Side-chain swaps in a minibinder against a HAD-IA family hydrolase

The target is a HAD-IA family hydrolase from a Dependentiae bacterium, with the sequence: MHQIFSFVFDMGNVLFTRDVVVDTDGAPKVTFTPLDEGIALLKECHALSEQQGSLLLACTNLKKQELILLKELFPETIALFKGIVAPDVALSKKPDAAIFQYMLATYDLIAHRTLFFDDDIRNIEAARLAGLRGIQVVDFAQVRKEMKRHIPDFALR

The starting design is a 67-residue minibinder: NIPEIKERIRNAEFAKGLFEAKLEEEKKQDSKESKEMQKLASEHIKFFEEKKKRLTAELKKKEAEAQ

This is the structural model for those sequences.
Amino acid sequence: MHQIFSFVFDMGNVLFTRDVVVDTDGAPKVTFTPLDEGIALLKECHALSEQQGSLLLACTNLKKQELILLKELFPETIALFKGIVAPDVALSKKPDAAIFQYMLATYDLIAHRTLFFDDDIRNIEAARLAGLRGIQVVDFAQVRKEMKRHIPDFALR
Amino acid sequence: NIPEIKERIRNAEFAKGLFEAKLEEEKKQDSKESKEMQKLASEHIKFFEEKKKRLTAELKKKEAEAQ
């Protein structure tokens, strides 16, 4: 198979769990907890994207203020992305076709050479309709097995 | 290569069309939020039109080289 050039990650339930808690004044606050297995996969895809000269992107439904918080809390992880596609810039959100088309056009992606990781099957189905290769995140052993179907020598480098 | 440049052109044209539709939808509303959305949609339309022009010139060049 000719190489897969780019990788796109959801953030919620792939790289971070997102929780809403109520602070001392009764206002809701968003918190994030990293998912170590997701971040390990992200770092491996980053290394491969650098080796191949391709892109590592995020495609998330997080709001602008939540993204600002993530950048403050986890700057080294967020810095791995060449770009972040989100509703504030795409004017759309997953699973709408518009956010995937915005991403493809903005970053000059070739859809069938783009892997997309998301825990929500509705988002995976929408990405596949846009021509991307979707891998649903159920657990990370399953994800790595599916990646080898697209990149047979993944993690052997 | 030529097929990939053609795909990028199609992607740019399709994205432009989506934001043109978004712009027309937001014009039906008269709110500060809708005005902001109109501005952002217009910026995207301009961005993808310029990208399409650049890719079209690249395609023409590649097609001439393949002759």
């Amino acid at each position: 198979m000719h190489q897969i050039f780019s990788f796109v990650f959801d953030m919620g339930n792939v790289l971070f769990t997102r929780d809403v808690v109520v602070d001392t004044d009764g206002a809701p606050k968003v918190t994030f907890t990293p998912l170590d297995e997701g971040i390990a996969l992200l770092k491996e895809c980053h290394a491969l994207s650098e080796q191949q000269g391709s892109l590592l992107l995020a495609c998330t439904n997080l709001k602008k203020q939540e993204l600002i918080l993530l950048k403050e809390l986890f700057p080294e992880t967020i810095a791995l992305f060449k770009g972040i596609v989100a509703p504030d810039v795409a004017l759309s959100k997953k699973p709408d076709a518009a956010i995937f088309q915005y991403m493809l056009a903005t970053y000059d992606l070739i859809a069938h050479r783009t892997l997309f990781f998301d825990d929500d099957i509705r988002n995976i189905e929408a990405a596949r309709l846009a021509g991307l290769r979707g891998i649903q995140v159920v657990d990370f052993a399953q994800v790595r097995k599916e990646m080898k179907r697209h990149i047979p020598d993944f993690a052997l480098r | 290569n030529i097929p990939e440049i053609k795909e990028r052109i199609r992607n740019a044209e399709f994205a432009k069309g989506l934001f043109e539709a978004k712009l027309e939808e937001e014009k039906k509303q008269d709110s500060k939020e809708s005005k902001e959305m109109q501005k952002l949609a217009s910026e995207h339309i301009k961005f993808f039109e310029e990208k399409k022009k650049r890719l079209t010139a690249e395609l023409k060049k590649k097609e001439a080289e393949a002759q």

All structures and binding outcomes here are predicted by a model, and none is measured.

The first candidate makes two swaps in binder helix 2, F48L and K51T, and its predicted affinity sinks far below that of the starting design, which remains the template for further swaps. In the template, F48 rests against target Y102 and A105, while K51 contacts target A105 and forms a salt bridge with D108. Threonine cannot supply that charge, but the candidate has no reliable bound structure from which to assign the loss.

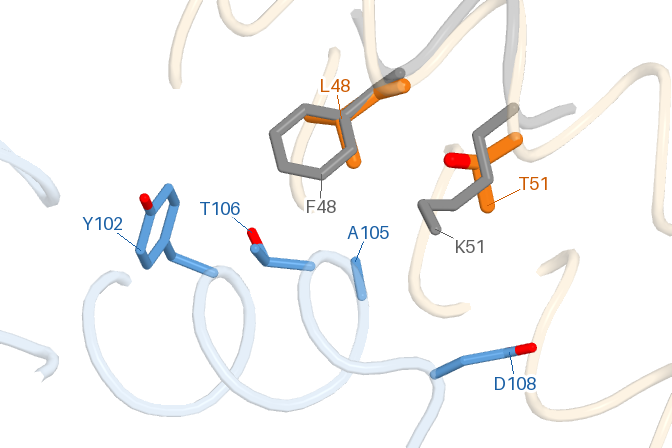
Binder swaps F48L and K51T, with old side chains in gray, new ones in orange, and target Y102, A105, T106 and D108 in blue. These views use one predicted model apiece and draw its polar contacts as dashes; the text counts only contacts that most of the models share.

A15W, in helix 1, reduces predicted engagement of the target. The alanine only grazes target Q101 and A105, whereas tryptophan lies against Q101 and Y102, and binder H44 gains a hydrogen bond to that tyrosine. However, binder E4 and E7 leave target I110, and E4 loses its salt bridge to target R113. The bulky ring may gain local contact by displacing the start of the helix.

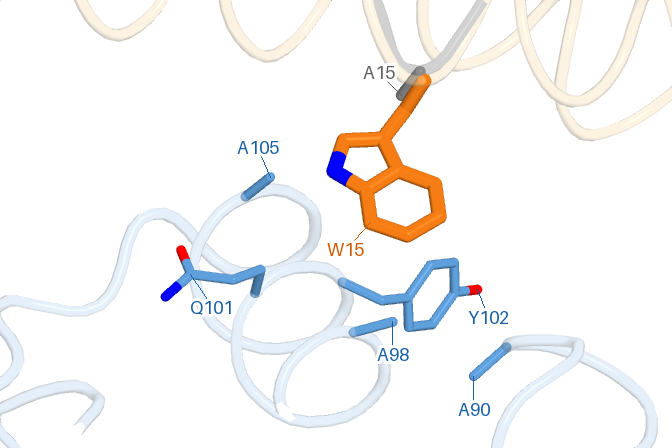
A15W beside target A90, A98, Q101, Y102 and A105, with the old binder laid onto the new pose.

Per the model, binding after E4A, A12V and H44F moves sharply downward. These swaps remove the carboxylate that pairs with target R113, enlarge a residue skimming target A105, and replace the histidine that hydrogen bonds to the backbone of target V89. Losing polar partners on both helices is a plausible cause, although the candidate cannot be placed with confidence and no swap is isolated.

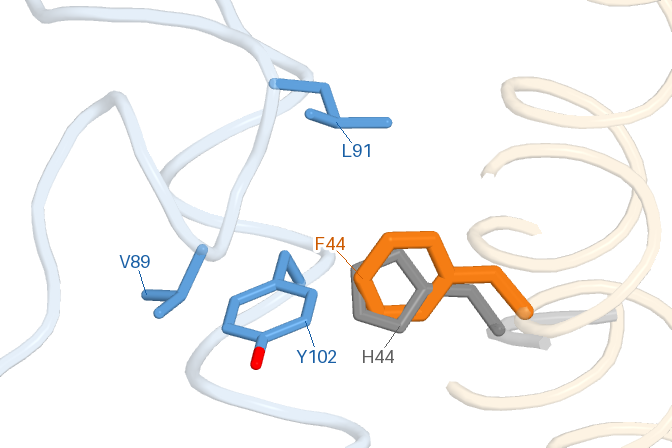
H44F with target V89, L91 and Y102.

The computed verdict on F19R with F48L is improved binding, and this candidate becomes the template. In helix 1, F19 lies against target A90, L91 and Y102. Arginine keeps the latter two contacts and donates hydrogen bonds to the backbone of target V89 and A90, so a long, flexible chain may suit this site. The smaller L48 retains target A105 but loses Y102, and binder H44 moves its hydrogen bond from target V89 to T106. Neither swap can be credited alone, though the tolerance of leucine here casts suspicion on K51T in the first candidate.

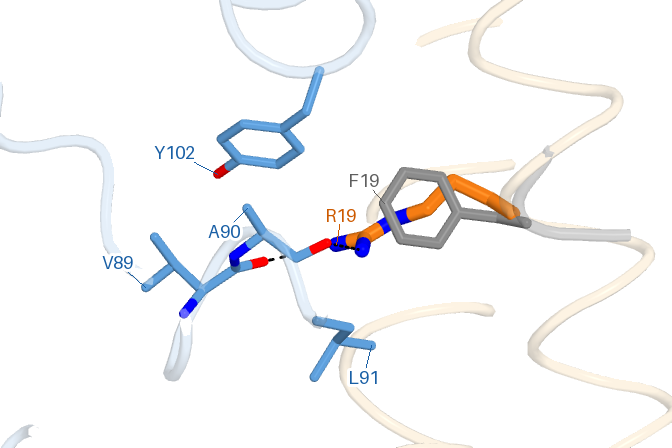
F19R with target V89, A90, L91 and Y102.

The predicted affinity of the candidate with R8A and F47H falls far below the new template's. Binder R8 touches target D108 but also lies near the like charge of R113, and binder F47 covers target T106. No dependable complex emerges. Any relief of repulsion is presumably outweighed by shortening residue 8, making residue 47 more polar, or both.

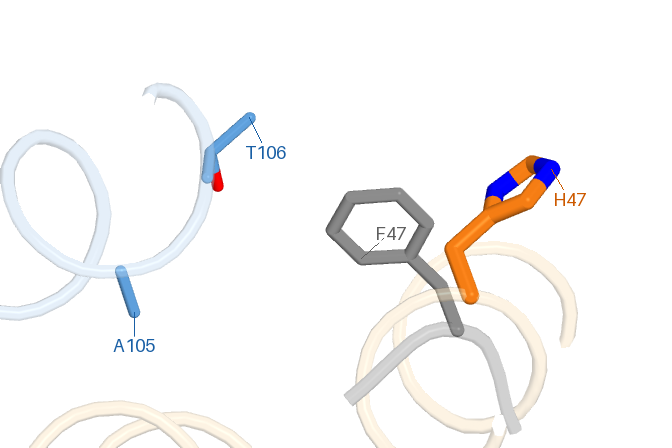
F47H with target A105 and T106.

E4D, near the start of helix 1, improves modelled engagement and is carried forward. Aspartate preserves glutamate's contact with target I110 and its salt bridge to R113, while binder R8 gains a hydrogen bond to the backbone of target D108. An acid shorter by one methylene may let this end of the helix settle more favorably in the present sequence.

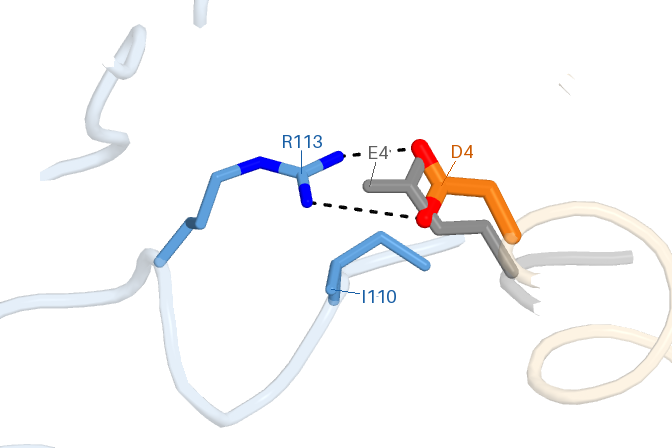
E4D with target I110 and R113.

After A15V and R19K, predicted binding drops steeply, and the model finds no convincing placement. Valine adds a branched side chain where alanine just reaches target Q101 and A105. Lysine retains arginine's charge but lacks the guanidinium group suited to bonding with the backbone of target V89 and A90. Crowding at position 15, a poorly placed charge at 19, or both could be responsible.

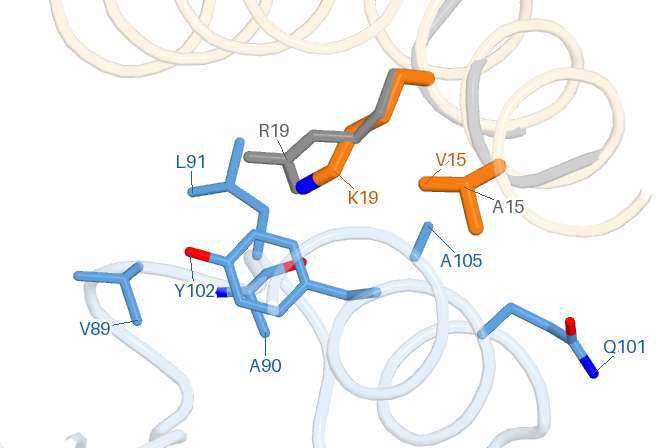
R19K and A15V near target V89, A90, L91, Q101, Y102 and A105, with the variant laid onto the earlier design's pose.

The model's verdict on F47L is greatly reduced binding. Phenylalanine sits against target T106, but leucine makes no lasting contact with the target. The loss spreads along binder helix 2: H44 gives up its hydrogen bond to target T106, L48 leaves target A105, and K51 no longer lies against target D108. The broad aromatic ring appears to seat this stretch of helix in a way that a smaller hydrophobic group cannot.

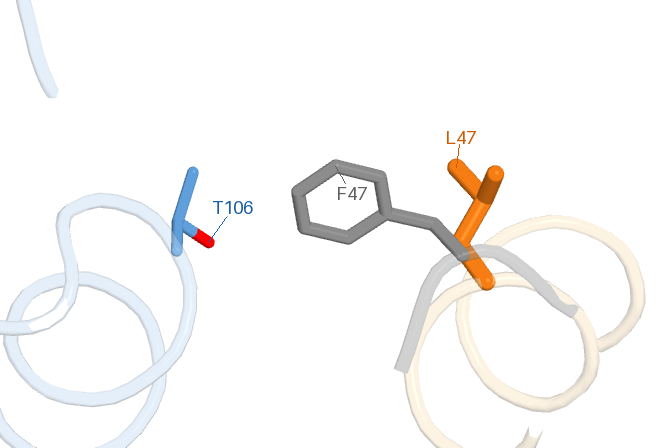
F47L with target T106.

With N11V, A15L and L18V, all in helix 1, affinity is expected to lie far below the template's. Binder N11 contacts target A105 and hydrogen bonds to the backbone of L109, which a valine side chain cannot do. The other swaps enlarge position 15 and shorten the leucine that reaches target A98 and Q101. Valine also favors helices less than leucine does, but the bound arrangement is too uncertain to distinguish these possible causes.

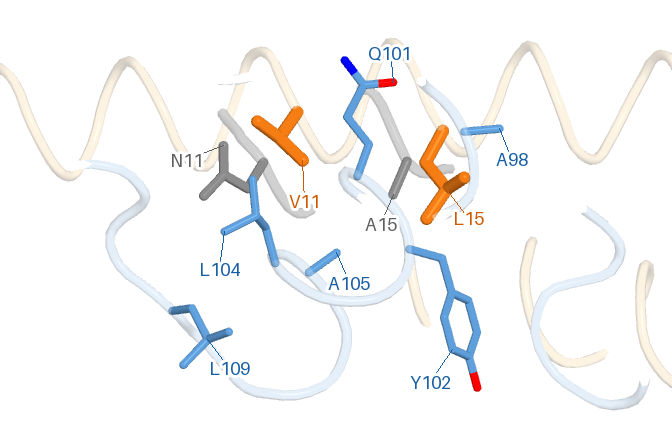
N11V and A15L with target A98, Q101, Y102, L104, A105 and L109.

The effect of N11S with A41D is a large fall in predicted engagement, again without a trustworthy pose. Serine is polar but may be too short to reproduce asparagine's bond to the backbone of target L109. In helix 2, aspartate puts a charge where alanine brushes the hydrophobic target L91, which could also be costly.

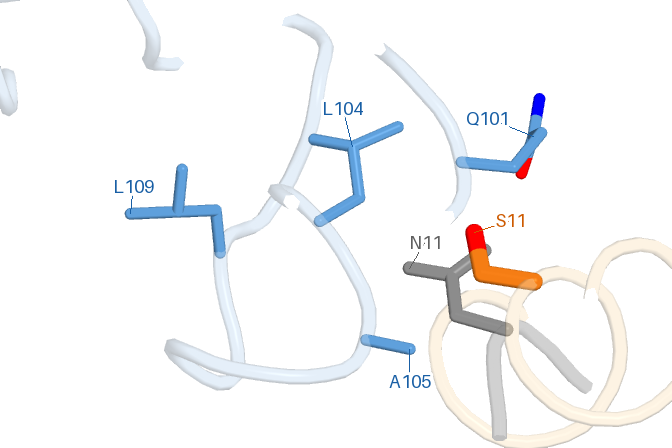
N11S with target Q101, L104, A105 and L109.

Modelled binding after E7N, F14A and R19Y moves far downward. Binder residue 7 trades its contact with target I110 and its bond to the A111 backbone for a bond to the L109 backbone. A14 scarcely reaches target Q101, on which phenylalanine rests, and Y19 keeps the backbone bond to target A90 but not V89. Binder R8 exchanges its backbone bond to target D108 for a salt bridge, and N11 gains contact and a backbone bond with target L104, but D4 loses target I110 and R113. As with A15W, new contacts seem not to compensate for releasing that patch.

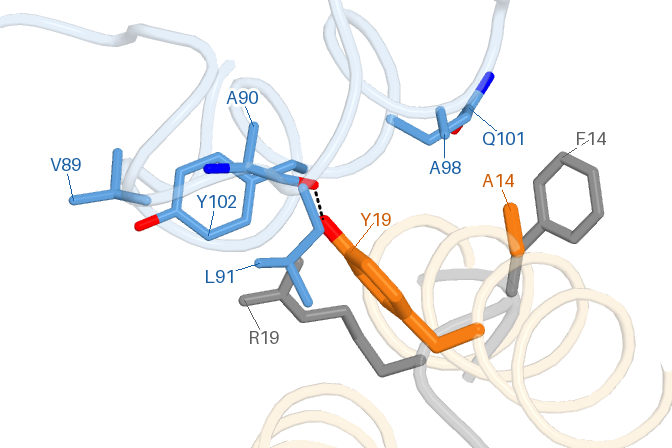
R19Y and F14A with target V89, A90, L91, A98, Q101 and Y102.

The predicted verdict on R8K, F14T and M37K is improved binding, and all three enter the template. K8 stays against target D108 and I110 without arginine's backbone hydrogen bond. T14 keeps the contact with target Q101, and K37, in helix 2, lies against target L91 as methionine does. Binder N11 also comes to touch target L104. These modest differences do not clearly explain the gain.

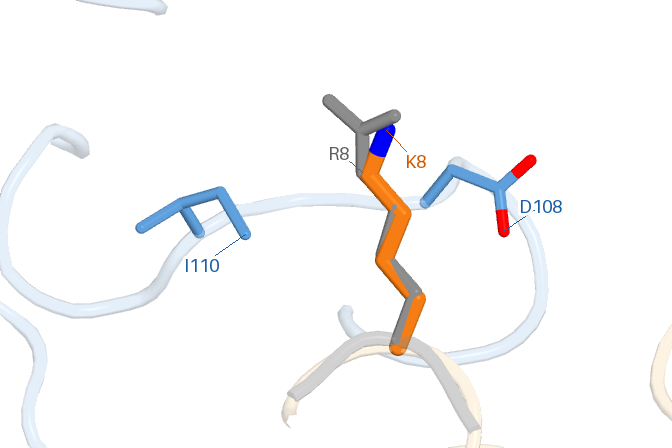
R8K with target D108 and I110.

The A41K candidate's computed affinity sinks far below the template's. Lysine makes fuller contact with target L91 than alanine does, but binder R19 loses both that leucine and its bond to the target V89 backbone, and binder L18 leaves target A98. The long side chain on helix 2 seems to compete with helix 1 for space. Together with the candidate containing A41D, this suggests keeping position 41 small and uncharged.

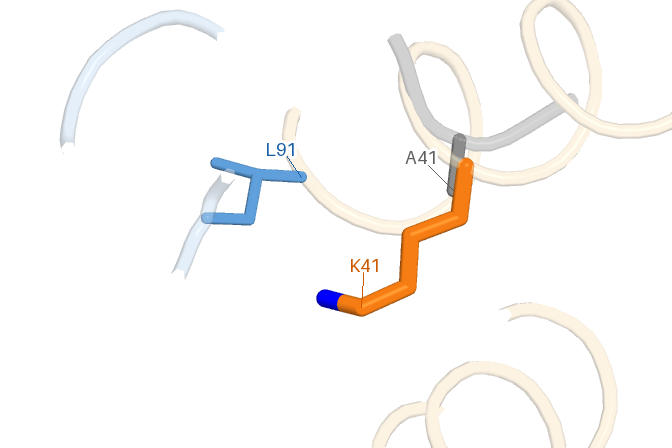
A41K with target L91.

D4E leaves predicted engagement comparable to that of the template, which keeps aspartate. Both acids contact target I110 and pair with R113, and binder N11 loses target L104 at no evident cost. Aspartate's earlier advantage may therefore depend on its surroundings, perhaps on the arginine then present at binder position 8.

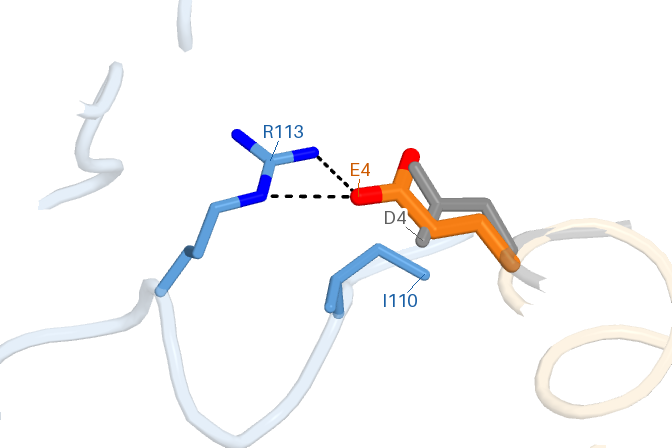
D4E with target I110 and R113.

Per the model, binding after D4E, L18F and R19M moves neither up nor down, and the template stands. E4 keeps aspartate's partners, while F18 adds target A97 to leucine's contacts with A98 and Q101. Of arginine's partners, M19 retains only target Y102. Binder A15 and K51 settle against target Q101 and A105, respectively. The gains may offset the losses, or each may matter little.

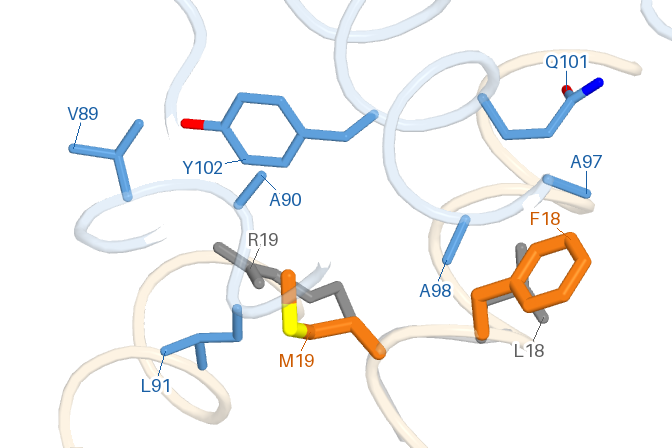
R19M and L18F with target V89, A90, L91, A97, A98, Q101 and Y102.

The computed verdict on R19M alone is essentially unchanged binding, so arginine stays. Methionine holds target Y102 while giving up L91 and the backbone bonds to V89 and A90. Those bonds thus appear dispensable here, even without F18. A flexible chain that reaches target Y102 may be what counts, with methionine perhaps avoiding the cost of partly burying a charge.

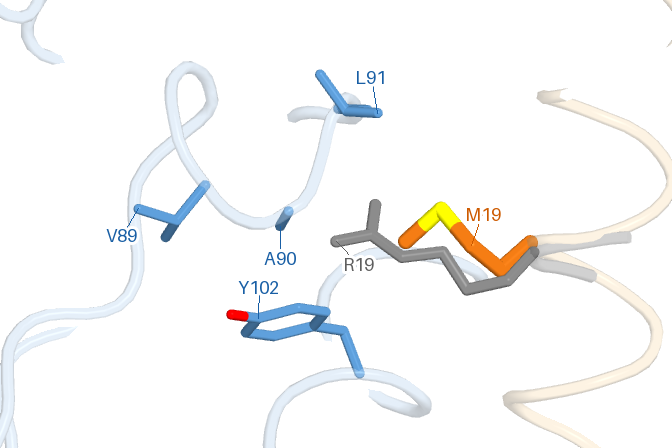
R19M with target V89, A90, L91 and Y102.

The K8R candidate's predicted affinity stays about level with the template's, and lysine is retained. Arginine keeps the contact with target D108 but not I110. Since this reversal costs little, the earlier gain from R8K, F14T and M37K probably owes more to one or both of the latter swaps.

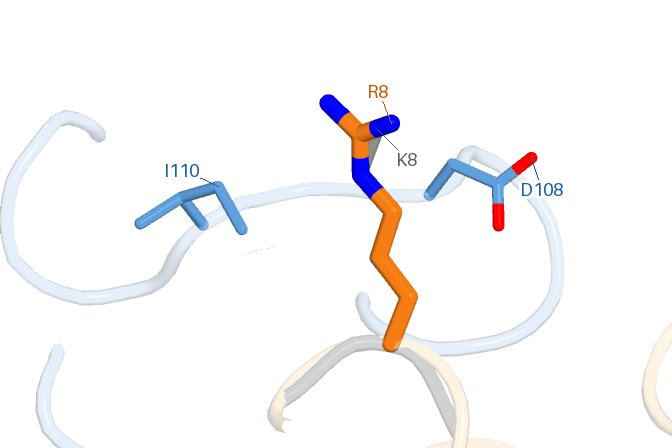
K8R with target D108 and I110.

The best design overall carries E4D, R8K, F14T, F19R, M37K and F48L. It is predicted to bind far better than the starting design, through a confidently modelled interface. Its sequence is: NIPDIKEKIRNAETAKGLREAKLEEEKKQDSKESKEKQKLASEHIKFLEEKKKRLTAELKKKEAEAQ

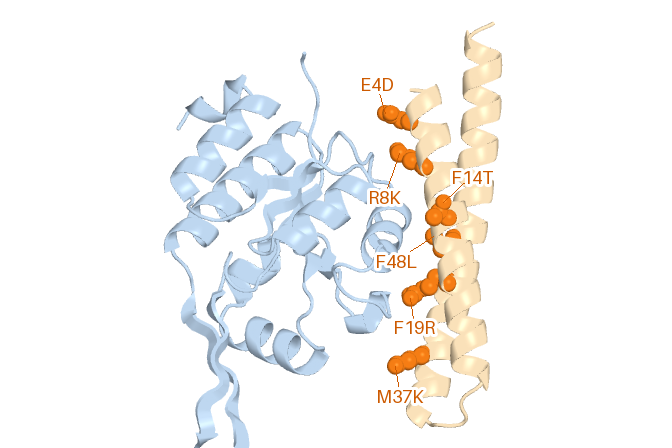
The final complex, with the target in pale blue, the binder in pale orange, and side chains that differ from the start as orange spheres.

Against this target, the predictions favor a binder whose first helix spans two patches. At one end, an acid at position 4, either aspartate or glutamate, meets target I110 and R113. It is supported by E7 at target I110 and A111, and by lysine or arginine at position 8 against target D108. At the other end, arginine or methionine at position 19 reaches target Y102. Between them, the favored designs keep N11 bonded to the target L109 backbone, and accept threonine at 14 and leucine or phenylalanine at 18 against target Q101.

On the second helix, the clearest preference is for the aromatic F47 over target T106. The best design also places H44 at target Y102 and T106, K51 and R54 in salt bridges with target D108, and K37 and L40 against target L91, although none of these is tested alone. The predictions argue against bulk at binder position 15, a long or charged residue at 41, and a smaller side chain at 47. Less certainly, because the swaps come in groups, they disfavor replacing E7, N11, H44 or K51. A new local contact is seldom favored when it costs established contacts elsewhere in the interface.